Fitting a minibinder to a Spo0A C-terminal domain-containing protein

A protein surface that mixes nonpolar side chains with charged groups and exposed backbone poses a problem of chemical bookkeeping. Covering the nonpolar atoms is favorable, but every polar group stripped of water along the way needs a new partner. The site considered here, formed by helices and loops of a Spo0A C-terminal domain-containing protein from Erysipelotrichales, is such a surface.

Target sequence: MYYSCRRNNFMNENANINEDISALLDTLEIPHHTGYSYLHTALLIAHDQPRLLAACMENFYAAIAEQYKTSIYHVEEELKHTLTAMFLAGNFKKQQLILHTLHYKQPSLRDFVKMSLNYIQIKSRE

Starting minibinder, 90 residues: SLLAQIDAYTDAGIVLARLRGDPEDYAIAELRLRLMKAYLYEQRRATGDDARVERLAKSLFREIVRINLGFDRSPDEVARLAGADGRALA

Predicted starting complex, target first:
């Protein structure tokens, strides 16, 4: 049995997507701590398995928790903290450009993932 | 105390935001400083981890002031300068 590079159309995008995700997170000035790793993984999971993001968010957190061998609670809390820190401290003009955020409203994880992947896809066509 | 420190940072940042002449940028920065204060108070109430909340407060405050107000100074230095009647910040 063999794997085709075109089985899900995502295999080629996965080869480039890791660098694109890192560049986006760095543009948003997210520090390279545990939350950065969880966000990077969240974007990869949503890129490959968008159904997890559209369903119950606990299943999405569970996928990240399994990969990092930690609890769903820890993943959820670390992601919340990291997104709050990004929103409060980060460059609001870059956040508006990439995430389409309002000045007073922090994006949810679901919105962050949707807008980030959309930005990466638009930028990859340039 | 930790809460007094958070209040001092927030108040200093708001003084800085109001002294700068770019209304759109300082209005956004002032809003984010008030949201930072509310967030840090909630984090202390929820976790009881004063050491972590202090590190978070210093990190958030420094980055808000640097990125949105153009001052790249330590949090304690910014608070001191704001307390000197804002002359060094004008």
């Amino acid at each position: 049995m063999y794997y085709s590079c075109r089985r899900n159309n995502f295999m080629n995008e996965n080869a480039n997507i890791n660098e694109d995700i890192s560049a986006l997170l760095d543009t948003l000035e997210i520090p390279h701590h545990t939350g950065y790793s969880y966000l990077h993984t969240a974007l990869l999971i949503a890129h490959d398995q968008p159904r997890l993001l559209a369903a119950c968010m606990e299943n999405f957190y569970a996928a990240i928790a399994e990969q990092y061998k930690t609890s769903i609670y820890h993943v959820e809390e670390e992601l919340k903290h990291t997104l709050t820190a990004m929103f409060l401290a980060g460059n609001f003009k870059k956040q508006q450009l990439i995430l389409h955020t309002l000045h007073y409203k922090q994006p949810s994880l679901r919105d962050f993932v949707k807008m980030s992947l959309n930005y990466i896809q638009i930028k990859s066509r340039e | 105390s930790l809460l007094a420190q958070i209040d001092a940072y927030t108040d200093a940042g708001i003084v800085l935001a109001r002294l700068r002449g770019d209304p759109e940028d300082y209005a956004i920065a002032e809003l984010r400083l008030r949201l930072m204060k509310a967030y840090l108070y909630e984090q202390r109430r929820a976790t009881g981890d004063d050491a972590r909340v202090e590190r978070l407060a210093k990190s958030l405050f420094r980055e808000i002031v640097r990125i949105n107000l153009g001052f790249d100074r330590s949090p304690d230095e910014v608070a001191r300068l704001a307390g000197a009647d804002g002359r060094a910040l004008a």

All structures and binding outcomes described here are computed, and none is measured. The binder meets the target with its second and third helices, and each step makes one mutation in the running best.

Step 1. Glycine goes in place of binder Ala84, a loop residue with no lasting hold on the target. In terms of predicted binding, the mutation makes the binder superior to the starting design, and it is kept. Gly84 has no lasting contact either, so the interface does not explain the gain.

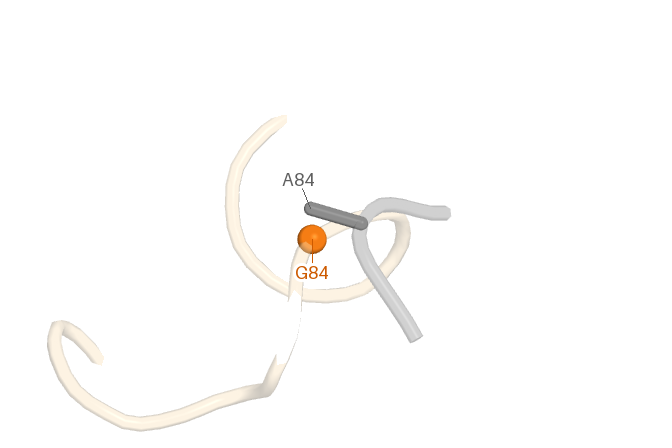
Glycine in place of binder Ala84, with old side chains gray, new ones orange and target residues blue in the close-ups, though here no target residue is near enough to draw. The close-ups each come from a single predicted structure, whose polar contacts are dashed; the text goes by what most predictions agree on, which may be fewer bonds.

Step 2. Lysine goes in place of Ile67, which lies in binder helix 3 against target Glu29, Gly90 and Asn91. Carrying it, the design is predicted to bind more weakly than the running best, and isoleucine stays. Lys67 forms a salt bridge with target Glu29, but the old packing disappears, as do hydrogen bonds from binder Arg32 and Asn68. The ion pair probably cannot repay these losses.

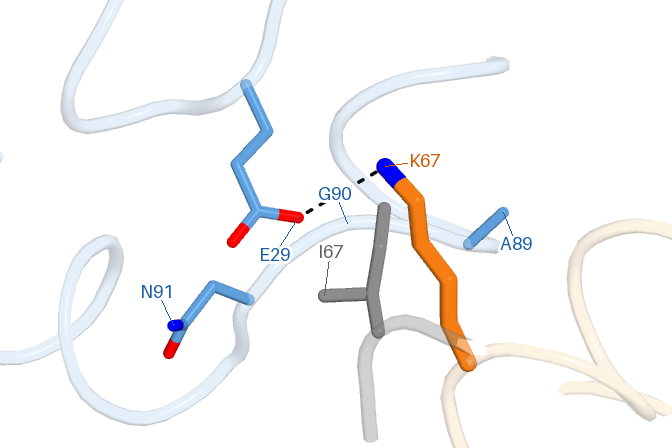
Lysine in place of binder Ile67, with target Glu29, Ala89, Gly90 and Asn91.

Step 3. Valine goes in place of Ile64, which rests on target Leu88 and Ala89 from binder helix 3. Relative to the running best, this gives a poorer predicted binder and is set aside. Val64 reaches only Ala89, and binder Arg32 loses its hydrogen bond to the backbone of target Gly90. The shorter side chain probably leaves space unfilled.

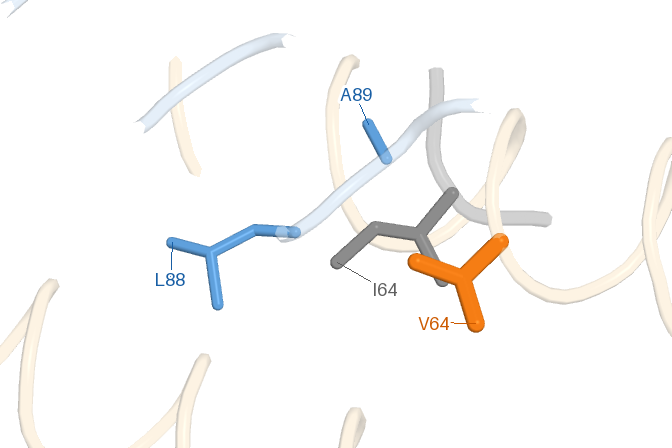
Valine in place of binder Ile64, with target Leu88 and Ala89.

Step 4. Lysine goes in place of Arg66, a residue of binder helix 3 that only grazes target Glu29. In computed binding, the result is inferior to the running best, and arginine stays. Lys66 keeps the charge and makes no persistent contact, which leaves the decline largely unexplained.

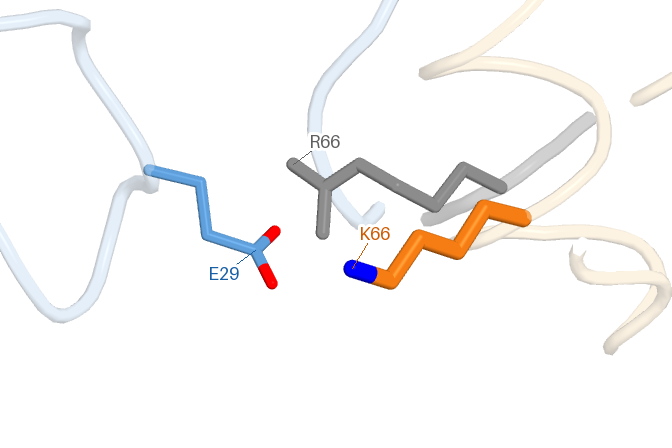
Lysine in place of binder Arg66, with target Glu29.

Step 5. Arginine goes in place of Glu63, which just brushes target Ala89 from binder helix 3. With this mutation, the design is expected to bind more strongly than the running best, and it takes over. Arg63 hydrogen bonds to the backbone of target Glu29 and lies against target Pro31 and Ala89. Its reach probably helps, as may the change from negative to positive charge near Glu29.

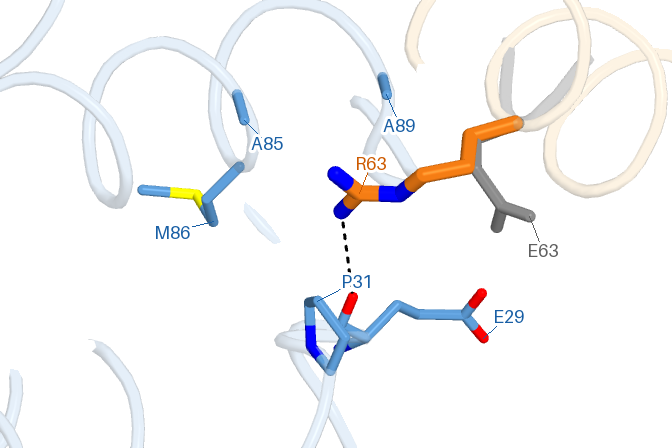
Arginine in place of binder Glu63, with target Glu29, Pro31 and Ala89.

Step 6. Tryptophan goes in place of Asn68 in binder helix 3, whose amide hydrogen bonds to the backbone of target Ala89 and Gly90. Relative to the running best, the mutation makes a far poorer predicted binder and is dropped. Trp68 retains only the bond to Gly90. Binder Met36 gains contact with target Leu88, but binder Arg32, Arg63 and Ile64 all lose packing, suggesting that the bulky ring unsettles its neighbors.

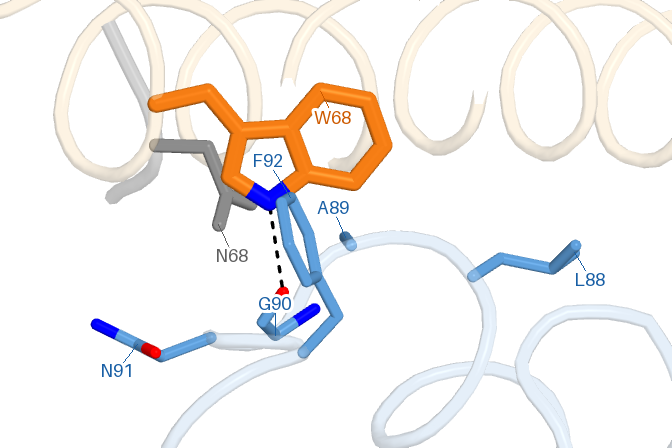
Tryptophan in place of binder Asn68, with target Leu88 through Phe92.

Step 7. Glutamine goes in place of Arg32 in binder helix 2. The arginine lies against target Phe87 and Leu88 and hydrogen bonds to target Gln95 and the backbone of Phe87 and His103. In modelled binding, the mutant is far inferior to the running best, so arginine stays. Gln32 bonds instead to the backbone of target Leu88 and Gly90 and touches target Phe92. A shorter, neutral side chain apparently cannot replace the network that arginine spans.

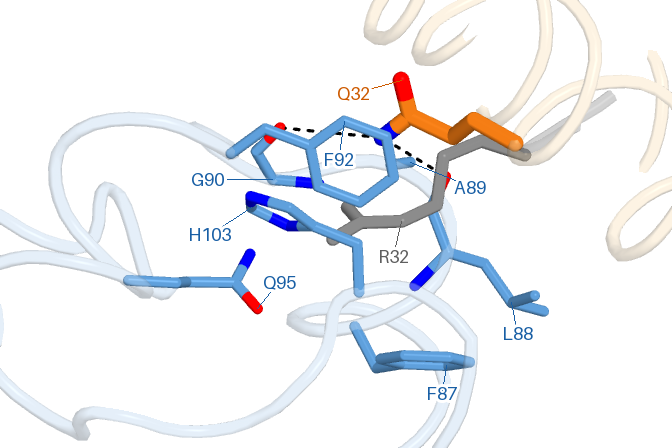
Glutamine in place of binder Arg32, with target Phe87, Leu88, Gly90, Phe92, Gln95 and His103.

Step 8. Tyrosine goes in place of Ile28, which meets target Phe92 and His103 from binder helix 2. Carrying it, the design is predicted to bind no differently from the running best, which stands. Tyr28 touches the same two rings, so its extra bulk seems to add little.

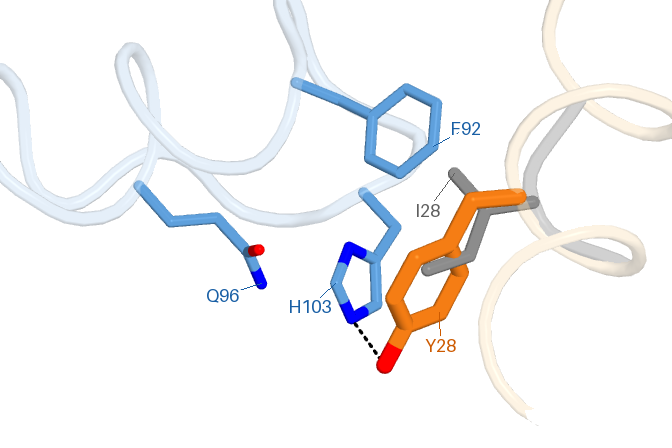
Tyrosine in place of binder Ile28, with target Phe92, Gln96 and His103.

Step 9. Glycine goes in place of Leu31, which sits against target His103 and Tyr104 in binder helix 2. Relative to the running best, this yields a poorer computed binder, and leucine stays. Both contacts vanish with the side chain. Lost packing is the likely cause, perhaps compounded by glycine's tendency to destabilize helices.

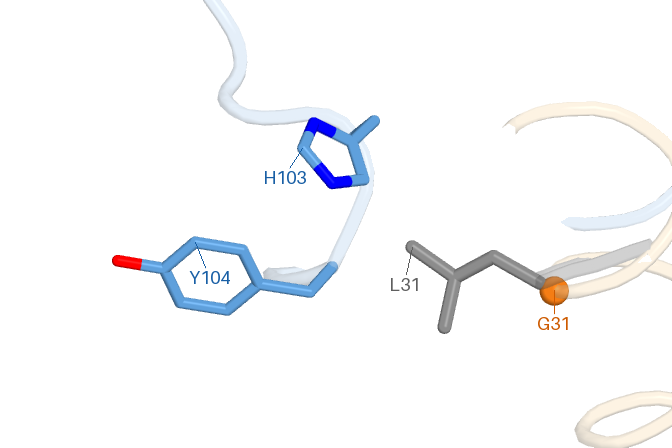
Glycine in place of binder Leu31, with target His103 and Tyr104.

Step 10. Phenylalanine goes in place of binder Ile64, which still rests on target Leu88 and Ala89. In terms of predicted binding, the mutation makes the binder far superior to the running best, and it joins Gly84 and Arg63. Phe64 lies against target Ala89 and Phe92. Binder Met36 now covers target Leu88, binder Ala29 meets target Phe92, and binder Asp22 pairs with target Lys93. Together with the valine result, this suggests that a larger nonpolar group fills the space better, outweighing the hydrogen bonds lost by binder Tyr39 and Arg63.

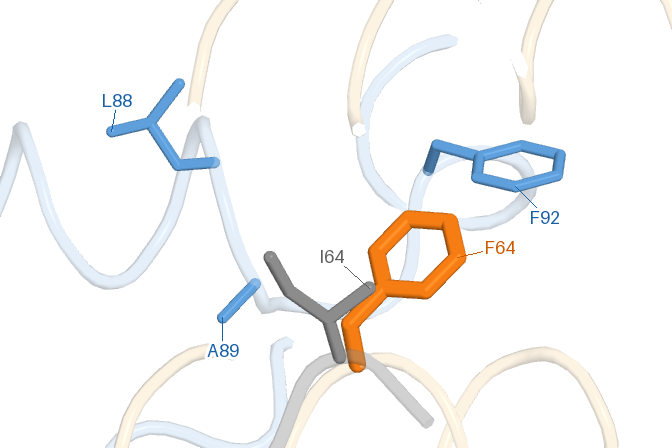
Phenylalanine in place of binder Ile64, with target Leu88, Ala89 and Phe92.

Step 11. Asparagine goes in place of Asp25 in binder helix 2, which touches target Phe92 and forms a salt bridge with target Lys93. So altered, the design is expected to bind much like the running best, and aspartate stays. Asn25 keeps the packing but loses the salt bridge, which therefore seems to contribute little.

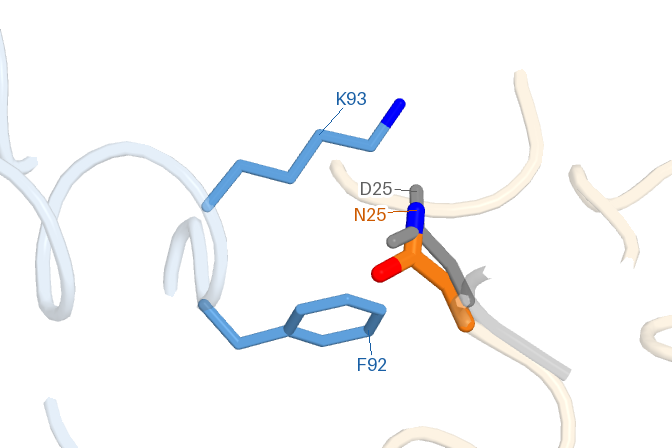
Asparagine in place of binder Asp25, with target Phe92 and Lys93.

Step 12. Asparagine goes in place of binder Ile67, the neighbor of target Glu29, Gly90 and Asn91. Relative to the running best, the mutation gives an equivalent predicted binder and is not adopted. Asn67 preserves those contacts, bonds to the backbone of target Ala89, and bonds through its own backbone to Asn91. The new hydrogen bonds may only repay the cost of shedding water.

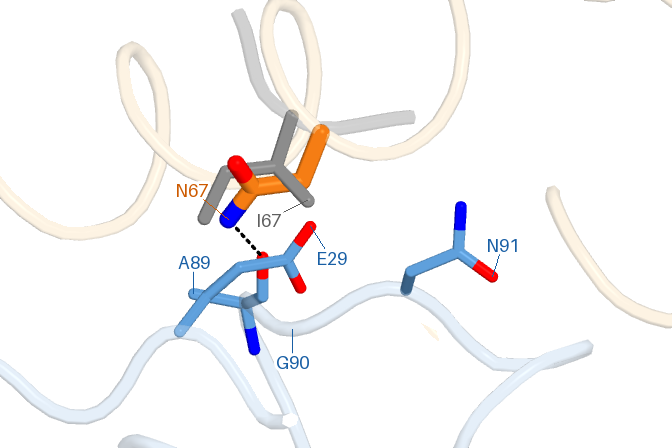
Asparagine in place of binder Ile67, with target Glu29, Ala89, Gly90 and Asn91.

Step 13. Phenylalanine goes in place of Leu60, which covers target Ala85 and Ala89 from binder helix 3. In computed binding, the mutant is on par with the running best, and leucine stays. Phe60 also reaches target Leu88, perhaps to little effect because binder Met36 and Tyr39 already cover it.

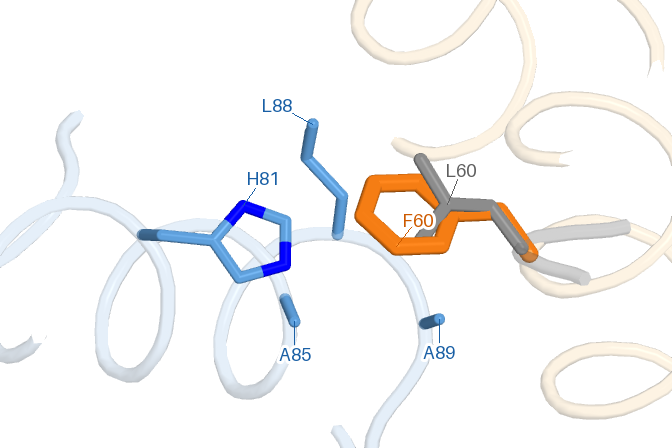
Phenylalanine in place of binder Leu60, with target His81, Ala85, Leu88 and Ala89.

Step 14. Leucine goes in place of Tyr39, which leans on target Thr84 and Leu88 from binder helix 2. Carrying it, the design is predicted to bind about as well as the running best, which is retained. Leu39 touches only Leu88, while binder Arg63 regains its hydrogen bond to the backbone of target Glu29. The ring appears dispensable in this setting.

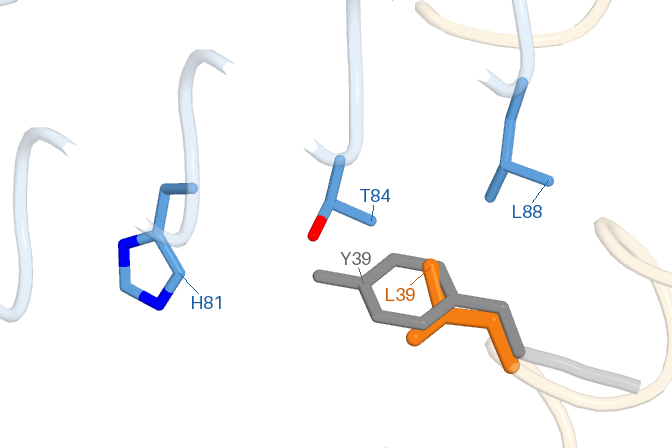
Leucine in place of binder Tyr39, with target His81, Thr84 and Leu88.

Step 15. Valine goes in place of binder Leu31, the partner of target His103 and Tyr104. Relative to the running best, this makes an equivalent modelled binder, and leucine stays. Unlike glycine, valine keeps both contacts, so a modest nonpolar side chain seems sufficient.

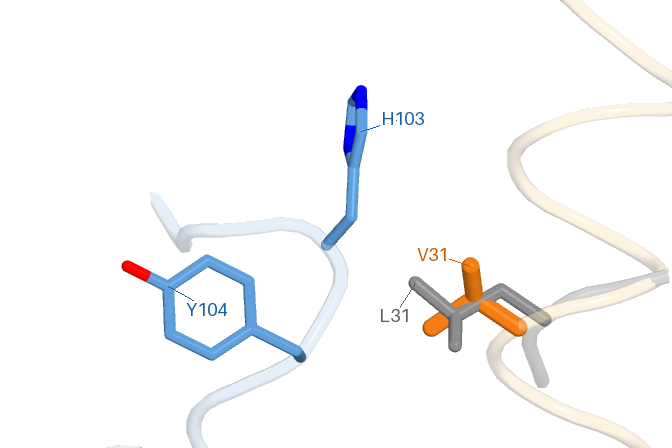
Valine in place of binder Leu31, with target His103 and Tyr104.

Step 16. Tyrosine goes in place of binder Ile67, still in contact with target Glu29, Gly90 and Asn91. Predicted binding is on par with the running best, and isoleucine stays. Tyr67 rests on Glu29, and its backbone hydrogen bonds to Asn91. Isoleucine, asparagine and tyrosine are all neutral and all lie against Glu29, which may distinguish them from lysine, although lysine enters an earlier design.

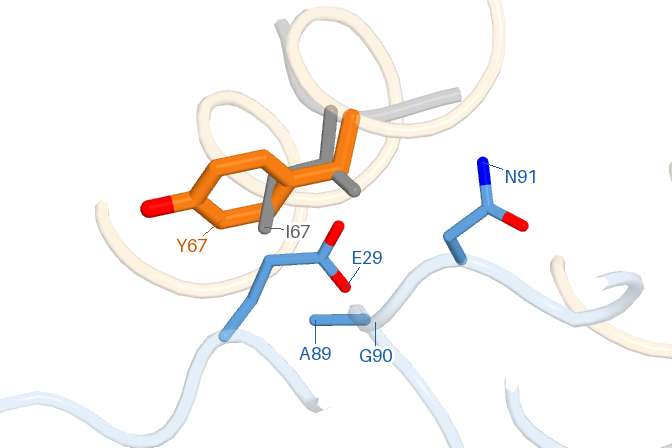
Tyrosine in place of binder Ile67, with target Glu29, Ala89, Gly90 and Asn91.

Step 17. Isoleucine goes in place of Val78 in binder helix 4, which has no stable contact with the target. With it, the design is expected to bind no differently from the running best, and valine stays. Ile78 likewise remains off the interface, presumably why the extra carbon matters little.

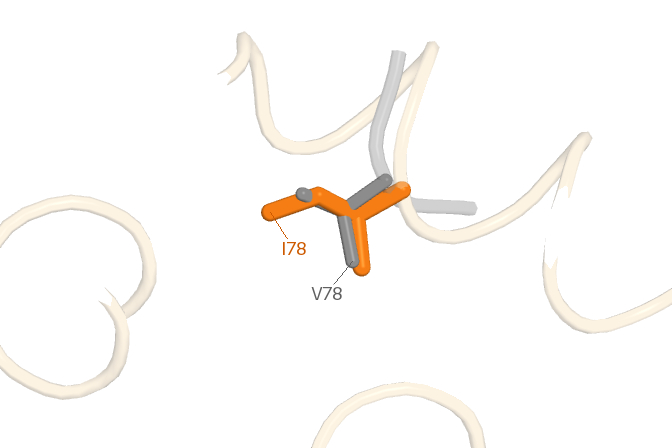
Isoleucine in place of binder Val78, with no target residue near enough to draw.

Step 18. Tyrosine goes in place of binder Arg66, which makes glancing contact with target Glu29. Relative to the running best, the result is an equivalent predicted binder, and arginine stays. Tyr66 makes no persistent contact, so losing the touch on Glu29 is unlikely to explain the earlier decline with lysine here.

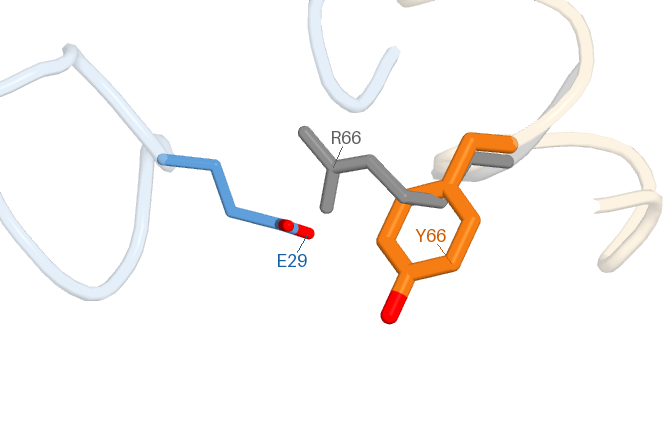
Tyrosine in place of binder Arg66, with target Glu29.

The best design overall comes from step 10. It carries glycine in place of Ala84, arginine in place of Glu63 and phenylalanine in place of Ile64. It is predicted to bind far better than the starting design, and its interface is modelled with confidence.

Final sequence: SLLAQIDAYTDAGIVLARLRGDPEDYAIAELRLRLMKAYLYEQRRATGDDARVERLAKSLFRRFVRINLGFDRSPDEVARLAGGDGRALA

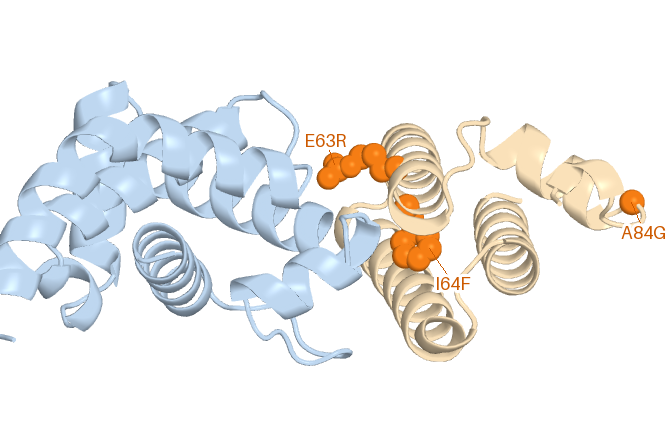
The whole final complex, with the target pale blue, the binder pale orange and the side chains that differ from the start as orange spheres.

The predictions favor a binder that covers target Phe87, Leu88, Ala89 and Phe92 while supplying hydrogen bonds to the nearby backbone. On the binder, this means a large aromatic side chain at position 64, a far-reaching arginine at 32 and a compact amide at 68. Arginine is preferred to glutamate at 63, and leucine or valine at 31 serves to cover target His103 and Tyr104. Glycine is favored at binder position 84 for reasons the contacts do not reveal.

Binder positions 25, 28, 39 and 60 accept the alternatives tried, and 67 accepts several neutral side chains. The predictions disfavor shrinking 64, stripping 31 to glycine, trading Arg32 for glutamine, crowding 68 with tryptophan, and placing lysine at 66 or 67.